The target was a DUF6930 domain-containing protein from Pseudomonadota.

Target sequence, possibly a single domain of the protein: MPIEPSDYAHNEAWLLFQLNEAPVMTEADGDFNAMAIMEVATGMIFGMELVQVSMSGLPEFLSRKLLADAEGQSGSRPQKLFIATEYHADDLVKVAEAMGIEVERVPAKDLSGITQEAREGFAAHVSGGRIQ

Starting nanobody, numbered sequentially along the chain: QVQLVESGGGVVQAGGSLRLSCAASGSSFRLITAAWYRQAPGNVRRLVAAIMTASGATNYEDSVRGRFTISRDNAENTVSLQMNSLKPEDTAIYYCNVQLFDPSSFEFINSWGQGTQVTVSS

A model of the two together, with the target as the first chain:
């Protein structure tokens, strides 16, 4: 079932998603995916990390940084974190669970509606995938 | 750097209406989300309403659902909160909050208004 903002209290749930449609290309360091944490009730983005496309998901150190930065911005931890079943995030799951956050895997299609706003906003400013 | 100008607050009798407005200036970036929060004395700031500006998807605090309507005018970069059937419990400072993405710093930027007082007398 699609994740809808109106079903959640403020800061009850976060979700992890990929902001970019096409890889974020660089001249020297390869191509990246932009992974972000969203607060479900508002659609607000609490954190973002760049992960090389060649990696099989978020490594532990980026997972720790992403979740810590999100906690710092929000001022609290959520009860739950949604992650697409299709995204490899074993290290992030371990870090979140160690923080007391329940991780729930959902089909990527259930996240597409709620994340569309952020993805379109990101694409409008990074179209073509280049970072200067 | 997005500057927010809030307006529309004031004193109103219970059962009355007010319309809060929040105009974003200093940036032509597409806003990602906008929200209104409120804070009564001695309490934490709480979400009242949020809108995802492209899709128009909204969320409301239960106590205001059906009475308050958040809206966005993309052409004017303005977010509004129509408040109907006001109750004394709605008395608070109301804050506008917006988020945009800044490609020059590669960061999401949150901007807050200065707050506007709403007082509902019985």
């Amino acid at each position: 079932m699609p994740i809808e903002p109106s079903d959640y209290a403020h800061n009850e749930a976060w979700l992890l998603f990929q902001l970019n449609e096409a890889p974020v290309m660089t001249e020297a360091d390869g191509d990246f995916n932009a992974m972000a944490i969203m607060e479900v009730a508002t659609g607000m983005i609490f954190g973002m990390e760049l992960v090389q496309v060649s990696m099989s998901g978020l490594p532990e150190f980026l997972s720790r940084k992403l979740l810590a930065d999100a906690e710092g911005q929000s001022g609290s931890r959520p009860q739950k974190l949604f992650i697409a079943t299709e995204y490899h995030a074993d290290d992030l799951v371990k870090v979140a669970e160690a923080m007391g956050i329940e991780v729930e895997r959902v089909p990527a299609k259930d996240l597409s509606g709620i994340t569309q706003e952020a993805r379109e906003g990101f694409a409008a400013h990074v179209s073509g995938g280049r970072i200067q | 750097q997005v500057q927010l100008v809030e307006s529309g607050g004031g004193v109103v009798q219970a059962g009355g209406s007010l319309r809060l407005s929040c105009a974003a200036s200093g940036s032509s970036f597409r806003l990602i989300t906008a929200a209104w929060y409120r804070q009564a004395p001695g309490n934490v700031r709480r979400l009242v309403a949020a809108i995802m500006t492209a899709s128009g998807a909204t969320n409301y605090e239960d106590s205001v659902r059906g009475r308050f309507t958040i809206s966005r005018d993309n052409a004017e970069n303005t977010v509004s909160l129509q408040m109907n059937s006001l109750k004394p419990e709605d008395t608070a400072i109301y804050y506008c909050n917006v988020q945009l993405f800044d490609p020059s710093s590669f960061e999401f930027i949150n901007s807050w208004g200065q707050g506007t007082q709403v007082t509902v007398s019985s």

All structures and binding outcomes described here were computed predictions, not measurements.

The first mutant carried Met52→Arg in the binder's CDR2, and its predicted binding went up. Methionine had rested against the target's Pro5 and Ile114. Arginine kept only Pro5, and the binder's Thr53 lost a hydrogen bond to the target's Glu117, so the contacts did not explain the gain. A positive charge near that acidic residue may have helped. This mutant became the baseline.

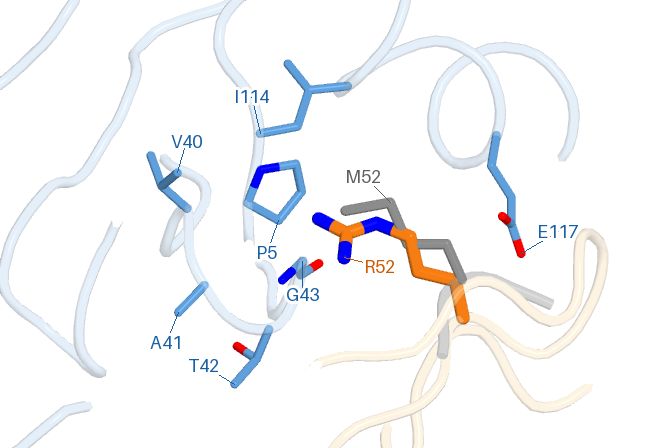
Met52→Arg, with the old side chain in gray, the new one in orange and target residues, including Pro5, Ile114 and Glu117, in blue. Dashes in these pictures mark polar contacts in a single prediction; the text goes by what most predictions agree on, which may be fewer bonds.

Relative to the baseline, Phe108→Thr/Asn110→Arg, both in CDR3, was predicted to bind far worse. Phenylalanine had lain against the target's Leu19 and Ile45, whereas threonine only grazed Ile45. Arg110 reached much farther than asparagine, meeting the target's Met44 and Phe46 and hydrogen-bonding to Gln73 and the Ile45 backbone. Lost hydrophobic packing may have outweighed these additions, although the two substitutions could not be judged separately.

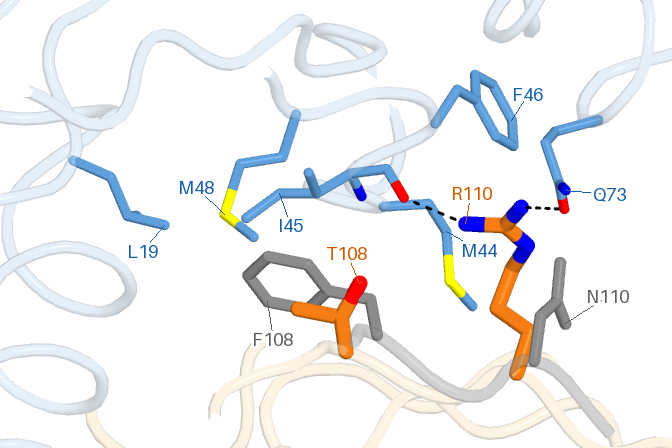
Phe108→Thr/Asn110→Arg beside target residues Leu19, Met44, Ile45, Phe46 and Gln73.

Phe108→Gly alone seemed to diminish affinity sharply in the prediction. Glycine offered no side chain to cover the target's Leu19 and Ile45, and it could not be placed reliably in the model. This suggested that the patch needed a hydrophobic partner, though added flexibility in CDR3 might also have contributed. Phe108 was retained.

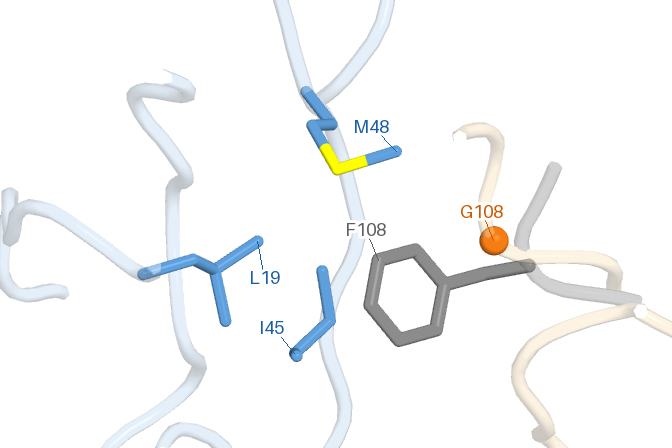
Phe108→Gly with the target's Leu19, Ile45 and Met48.

The computed outcome of Arg30→Tyr/Thr33→Val in CDR1 was an improvement in engagement of the target. Arg30 had made no consistent contact, but tyrosine lay against the target's helical residues Gly121 and His125. Valine, a nonpolar counterpart of threonine, extended the contact at position 33 from the target's Gly43 to Thr42 and Met44. Either substitution could have supplied the gain, and both entered the baseline.

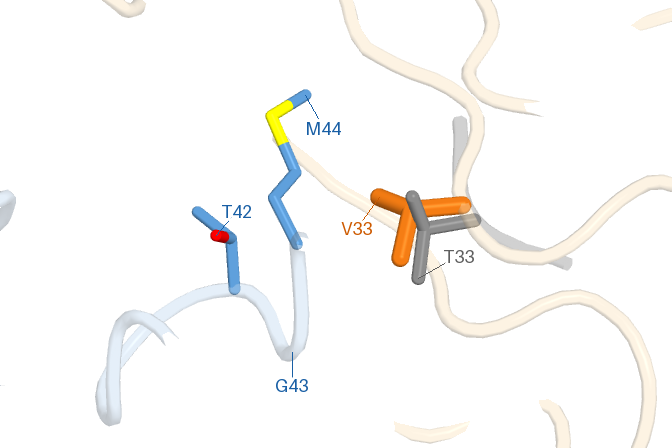
Thr33→Val next to the target loop containing Thr42, Gly43 and Met44.

The Ala50→Ser/Asn59→Ser mutant, altered in CDR2, was predicted to be about as good a binder as the baseline. Ser50 sat against the target's Thr42 just as alanine had. Ser59 lost asparagine's hydrogen bonds to the backbone of the target's Pro5 and Ala41, so those bonds were apparently dispensable, unless the other substitution compensated. The pair was not adopted.

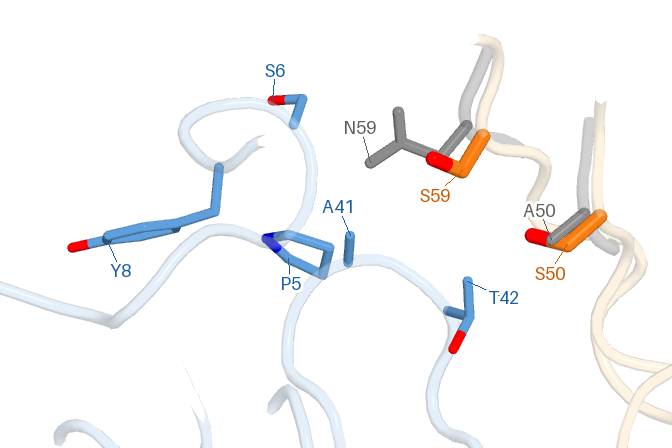
Ala50→Ser/Asn59→Ser near the target's Pro5, Ala41 and Thr42.

With Ser55→Gly, also in CDR2, modelled binding worsened greatly. Serine had hydrogen-bonded to the target's Glu117 through both its backbone and its hydroxyl, while glycine made no lasting contact. A carboxylate is well served by several hydrogen-bond donors held in place, and removing the hydroxyl probably loosened this arrangement. The baseline kept Ser55.

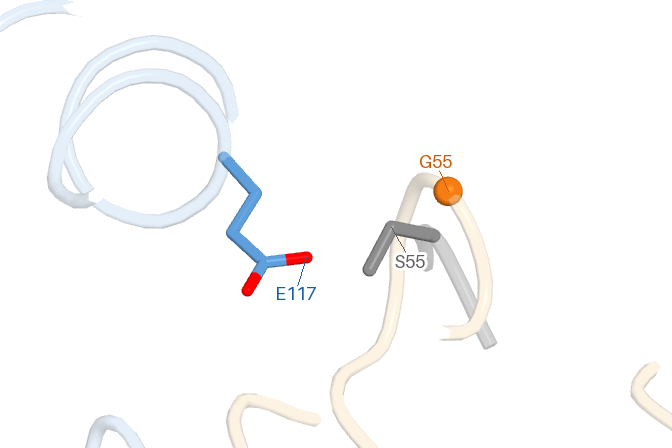
Ser55→Gly and the target's Glu117.

When Phe106→Tyr was introduced into CDR3, predicted binding went down steeply. Phenylalanine had nestled among the target's Val24, Met48, Leu50, Phe122, Val126 and Ile131. Tyrosine kept these neighbors except Leu50. Its hydroxyl was probably costly in such nonpolar surroundings, where it would have to shed water and find room without gaining a good hydrogen-bond partner. The substitution was discarded.

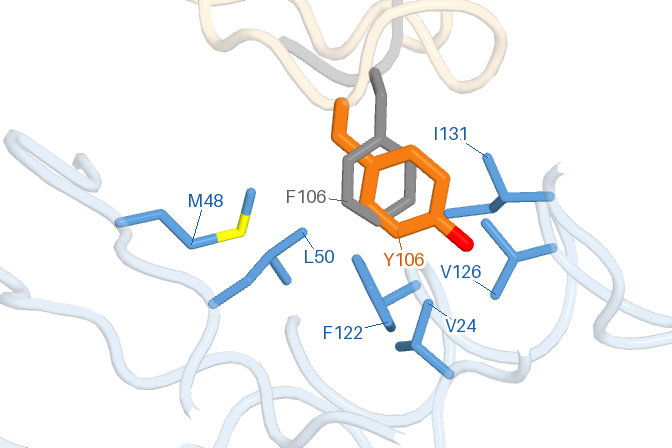
Phe106→Tyr among the target's Val24, Met48, Leu50, Phe122, Val126 and Ile131.

Compared with the baseline, Gln99→Asn in CDR3 probably bound better, according to the prediction. Both amides lay against the target's Met44 and Ile45 and hydrogen-bonded to the Ile45 backbone, so the contacts offered no explanation. Asparagine, shorter by a methylene group, may have made the same bond with less loss of flexibility. Asn99 joined the baseline.

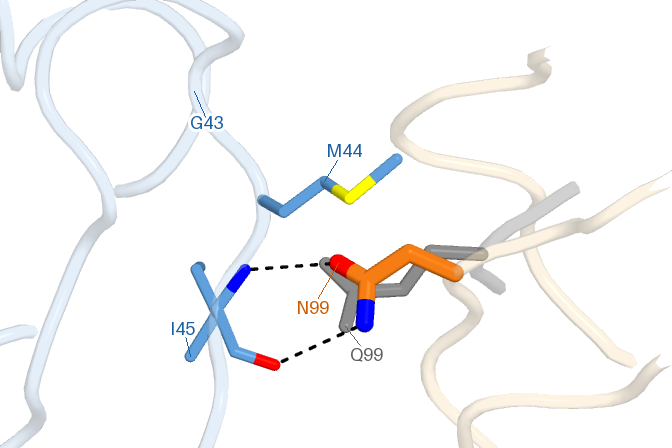
Gln99→Asn beside the target's Gly43, Met44 and Ile45.

Arg52→Thr appeared to reduce modelled affinity severely. In the current baseline, this CDR2 arginine lightly brushed the target's Pro5, the loop from Val40 to Gly43, Ile114 and Glu117. Threonine reached only Thr42 and Glu117, and the binder's Tyr30 also lost contact with the target's Gly121. Arginine's length and charge may have mattered more than its light contacts implied, and it stayed.

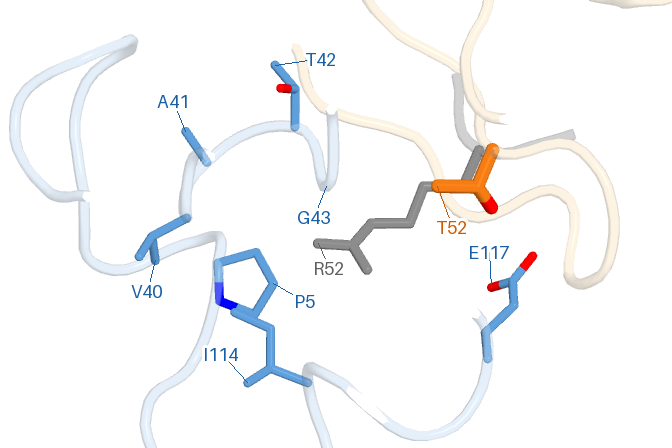
Arg52→Thr with the target's Pro5, Val40 to Gly43, Ile114 and Glu117.

For Thr53→Asn/Phe108→Val, the predicted outcome was essentially no change. At CDR2 position 53, either residue only skimmed the target's Glu117. In CDR3, valine gave up the target's Leu19 but held Ile45 and Met48, and the binder's Ile32 gained contact with Ile45. Set beside the threonine and glycine mutants, this suggested that position 108 needed hydrophobic character more than an aromatic ring. The baseline was unchanged.

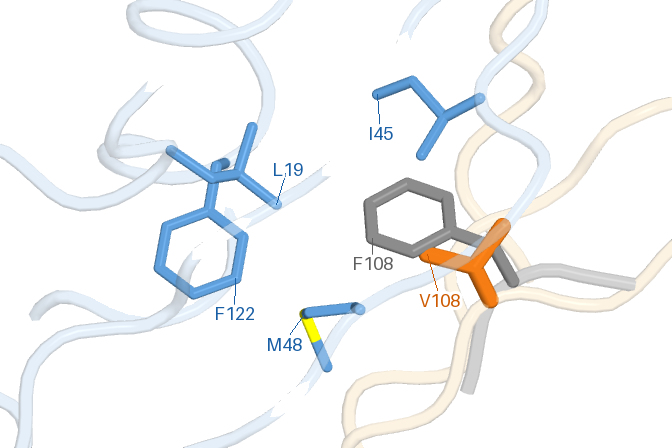
Phe108→Val near the target's Leu19, Ile45, Met48 and Phe122.

The Arg52→Leu mutant was computed to be a much worse binder than the baseline. Leucine made only glancing contact with the target's Thr42, Gly43 and Glu117 and fell short of Pro5 and Ile114. A branched hydrocarbon apparently could not replace a long, charged side chain beside the glutamate, so Arg52 remained.

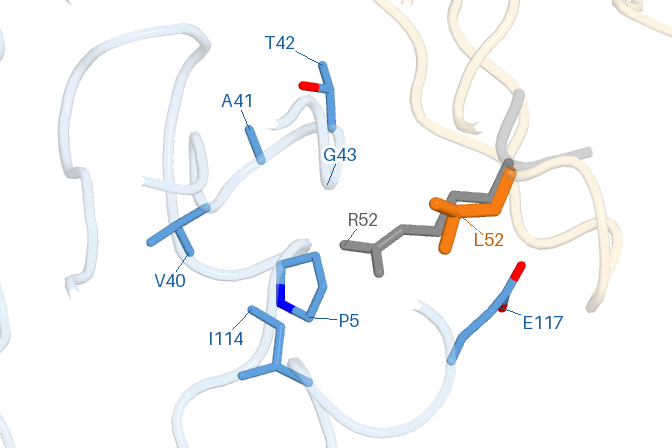
Arg52→Leu amid target residues including Pro5, Thr42, Gly43, Ile114 and Glu117.

With Ala50→Ile/Asn110→Glu, in CDR2 and CDR3 respectively, predicted binding fell markedly. Isoleucine still met the target's Thr42, and glutamate exchanged asparagine's faint contacts with the target's Phe46 and Gln73 for packing against Met44. The binder's Arg52 gained a salt bridge to the target's Glu117, but Ala54 lost its backbone hydrogen bond to that residue. Binder framework residues Tyr37 and Leu47 also lost their packing against the target's His10. Crowding at position 50 or the new charge at 110 could have been responsible, and neither was kept.

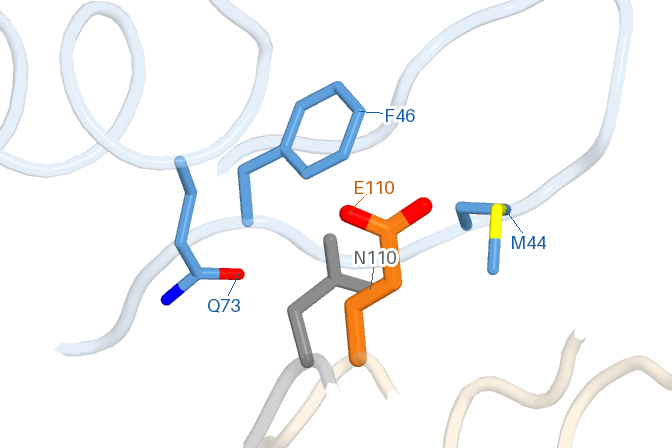
Asn110→Glu with the target's Met44, Phe46 and Gln73.

After Thr53→Leu in CDR2, predicted binding stayed about where it was. Leucine, like threonine, hardly reached the target's Glu117, and a new hydrogen bond from the binder's Tyr30 to the Glu117 backbone brought no evident benefit. Position 53 seemed too peripheral for its chemistry to matter much. The baseline retained threonine.

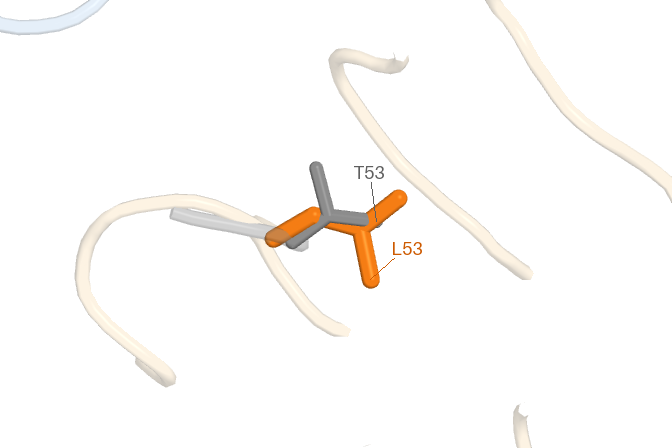
Thr53→Leu, with no target residue near enough to be drawn.

Relative to the baseline, Arg52→Tyr was expected to bind far worse. The ring pressed more closely than arginine against the target's Thr42, Gly43 and Glu117, but the binder's Ala54 lost both its packing and its backbone hydrogen bond with Glu117. Bulk was evidently no substitute for arginine, whose flexibility and charge had been missing together from every replacement. Tyrosine was rejected.

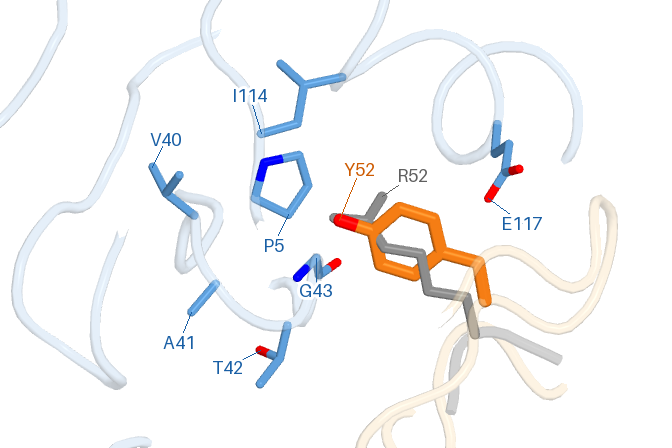
Arg52→Tyr and nearby target residues, including Thr42, Gly43 and Glu117.

Ala50→Leu in CDR2 seemed to diminish computed affinity. Leucine contacted the target's Thr42 as alanine had, but the binder's Tyr30, Val33 and Leu47 lost contact with the target's Gly121, Gly43 and His10, respectively. New contacts from the binder's Asn97 and Asn110 did not make up the difference. Consistent with the serine and isoleucine mutants, a large side chain here probably nudged the binder out of position. Ala50 was kept.

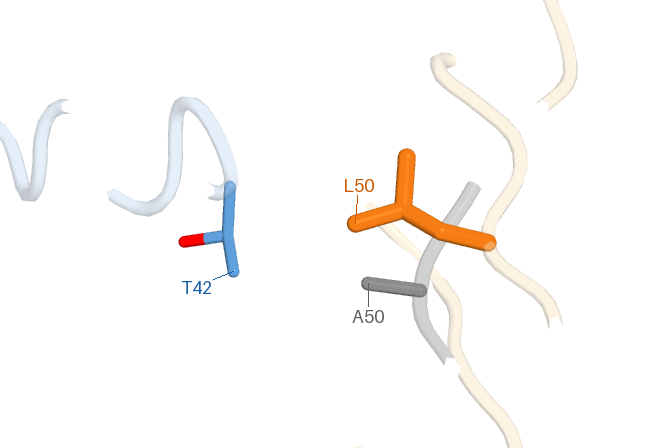
Ala50→Leu against the target's Thr42.

The modelled outcome of Pro103→Leu in CDR3 was improved engagement. Both residues rested on the target's His125. Elsewhere, the binder's Phe101 and Phe106 gained packing against the target's Met48 and Val24, respectively, and Tyr30 gained a hydrogen bond to the target's Phe122 backbone. Releasing proline's constraint on the backbone may have let the loop settle more closely. Leu103 was carried forward.

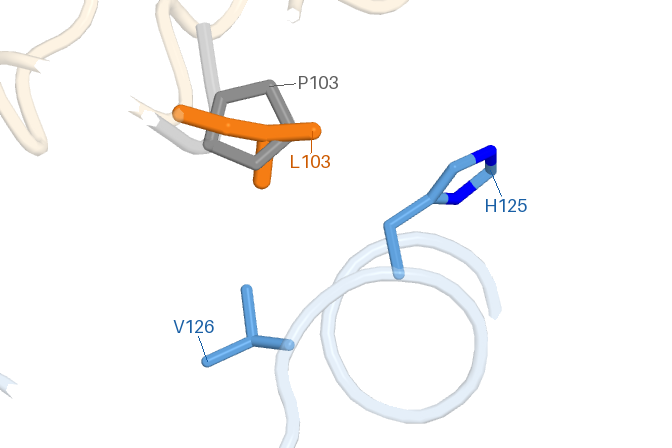
Pro103→Leu beside the target's His125 and Val126.

The best design overall combined Arg30→Tyr/Thr33→Val/Met52→Arg/Gln99→Asn/Pro103→Leu. It was predicted to bind far better than the starting nanobody, and its interface was modelled with confidence.

Final sequence: QVQLVESGGGVVQAGGSLRLSCAASGSSFYLIVAAWYRQAPGNVRRLVAAIRTASGATNYEDSVRGRFTISRDNAENTVSLQMNSLKPEDTAIYYCNVNLFDLSSFEFINSWGQGTQVTVSS

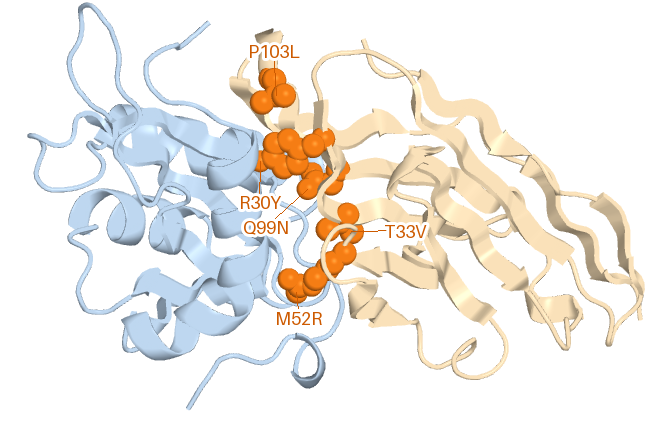
The whole final complex, with the target in pale blue, the binder in pale orange and side chains that differ from the start as orange spheres.

The predictions favored a binder that covered the target's nonpolar surface with CDR3. Phe106 suited the pocket around the target's Val24, Met48, Leu50, Phe122 and Val126, with the binder's Phe101 alongside. Position 108 called for a hydrophobic side chain against the target's Ile45 and Met48. Asparagine was preferred at 99, bonding to the target's Ile45 backbone, and leucine at 103, against His125. In CDR1, Tyr30 and Val33 were favored as a pair.

In CDR2, the predictions favored polar partners for the target's Glu117: a long, positively charged Arg52, the Ala54 backbone, and the backbone and hydroxyl of Ser55. Position 50 was best kept small against the target's Thr42, while position 53 was tolerant.

The substitutions to avoid, on these predictions, were tyrosine at 106, glycine at 55 or 108, bulky residues at 50, and threonine, leucine or tyrosine at 52. Charged residues at 110 and threonine at 108 were also suspect, although they appeared only in double mutants.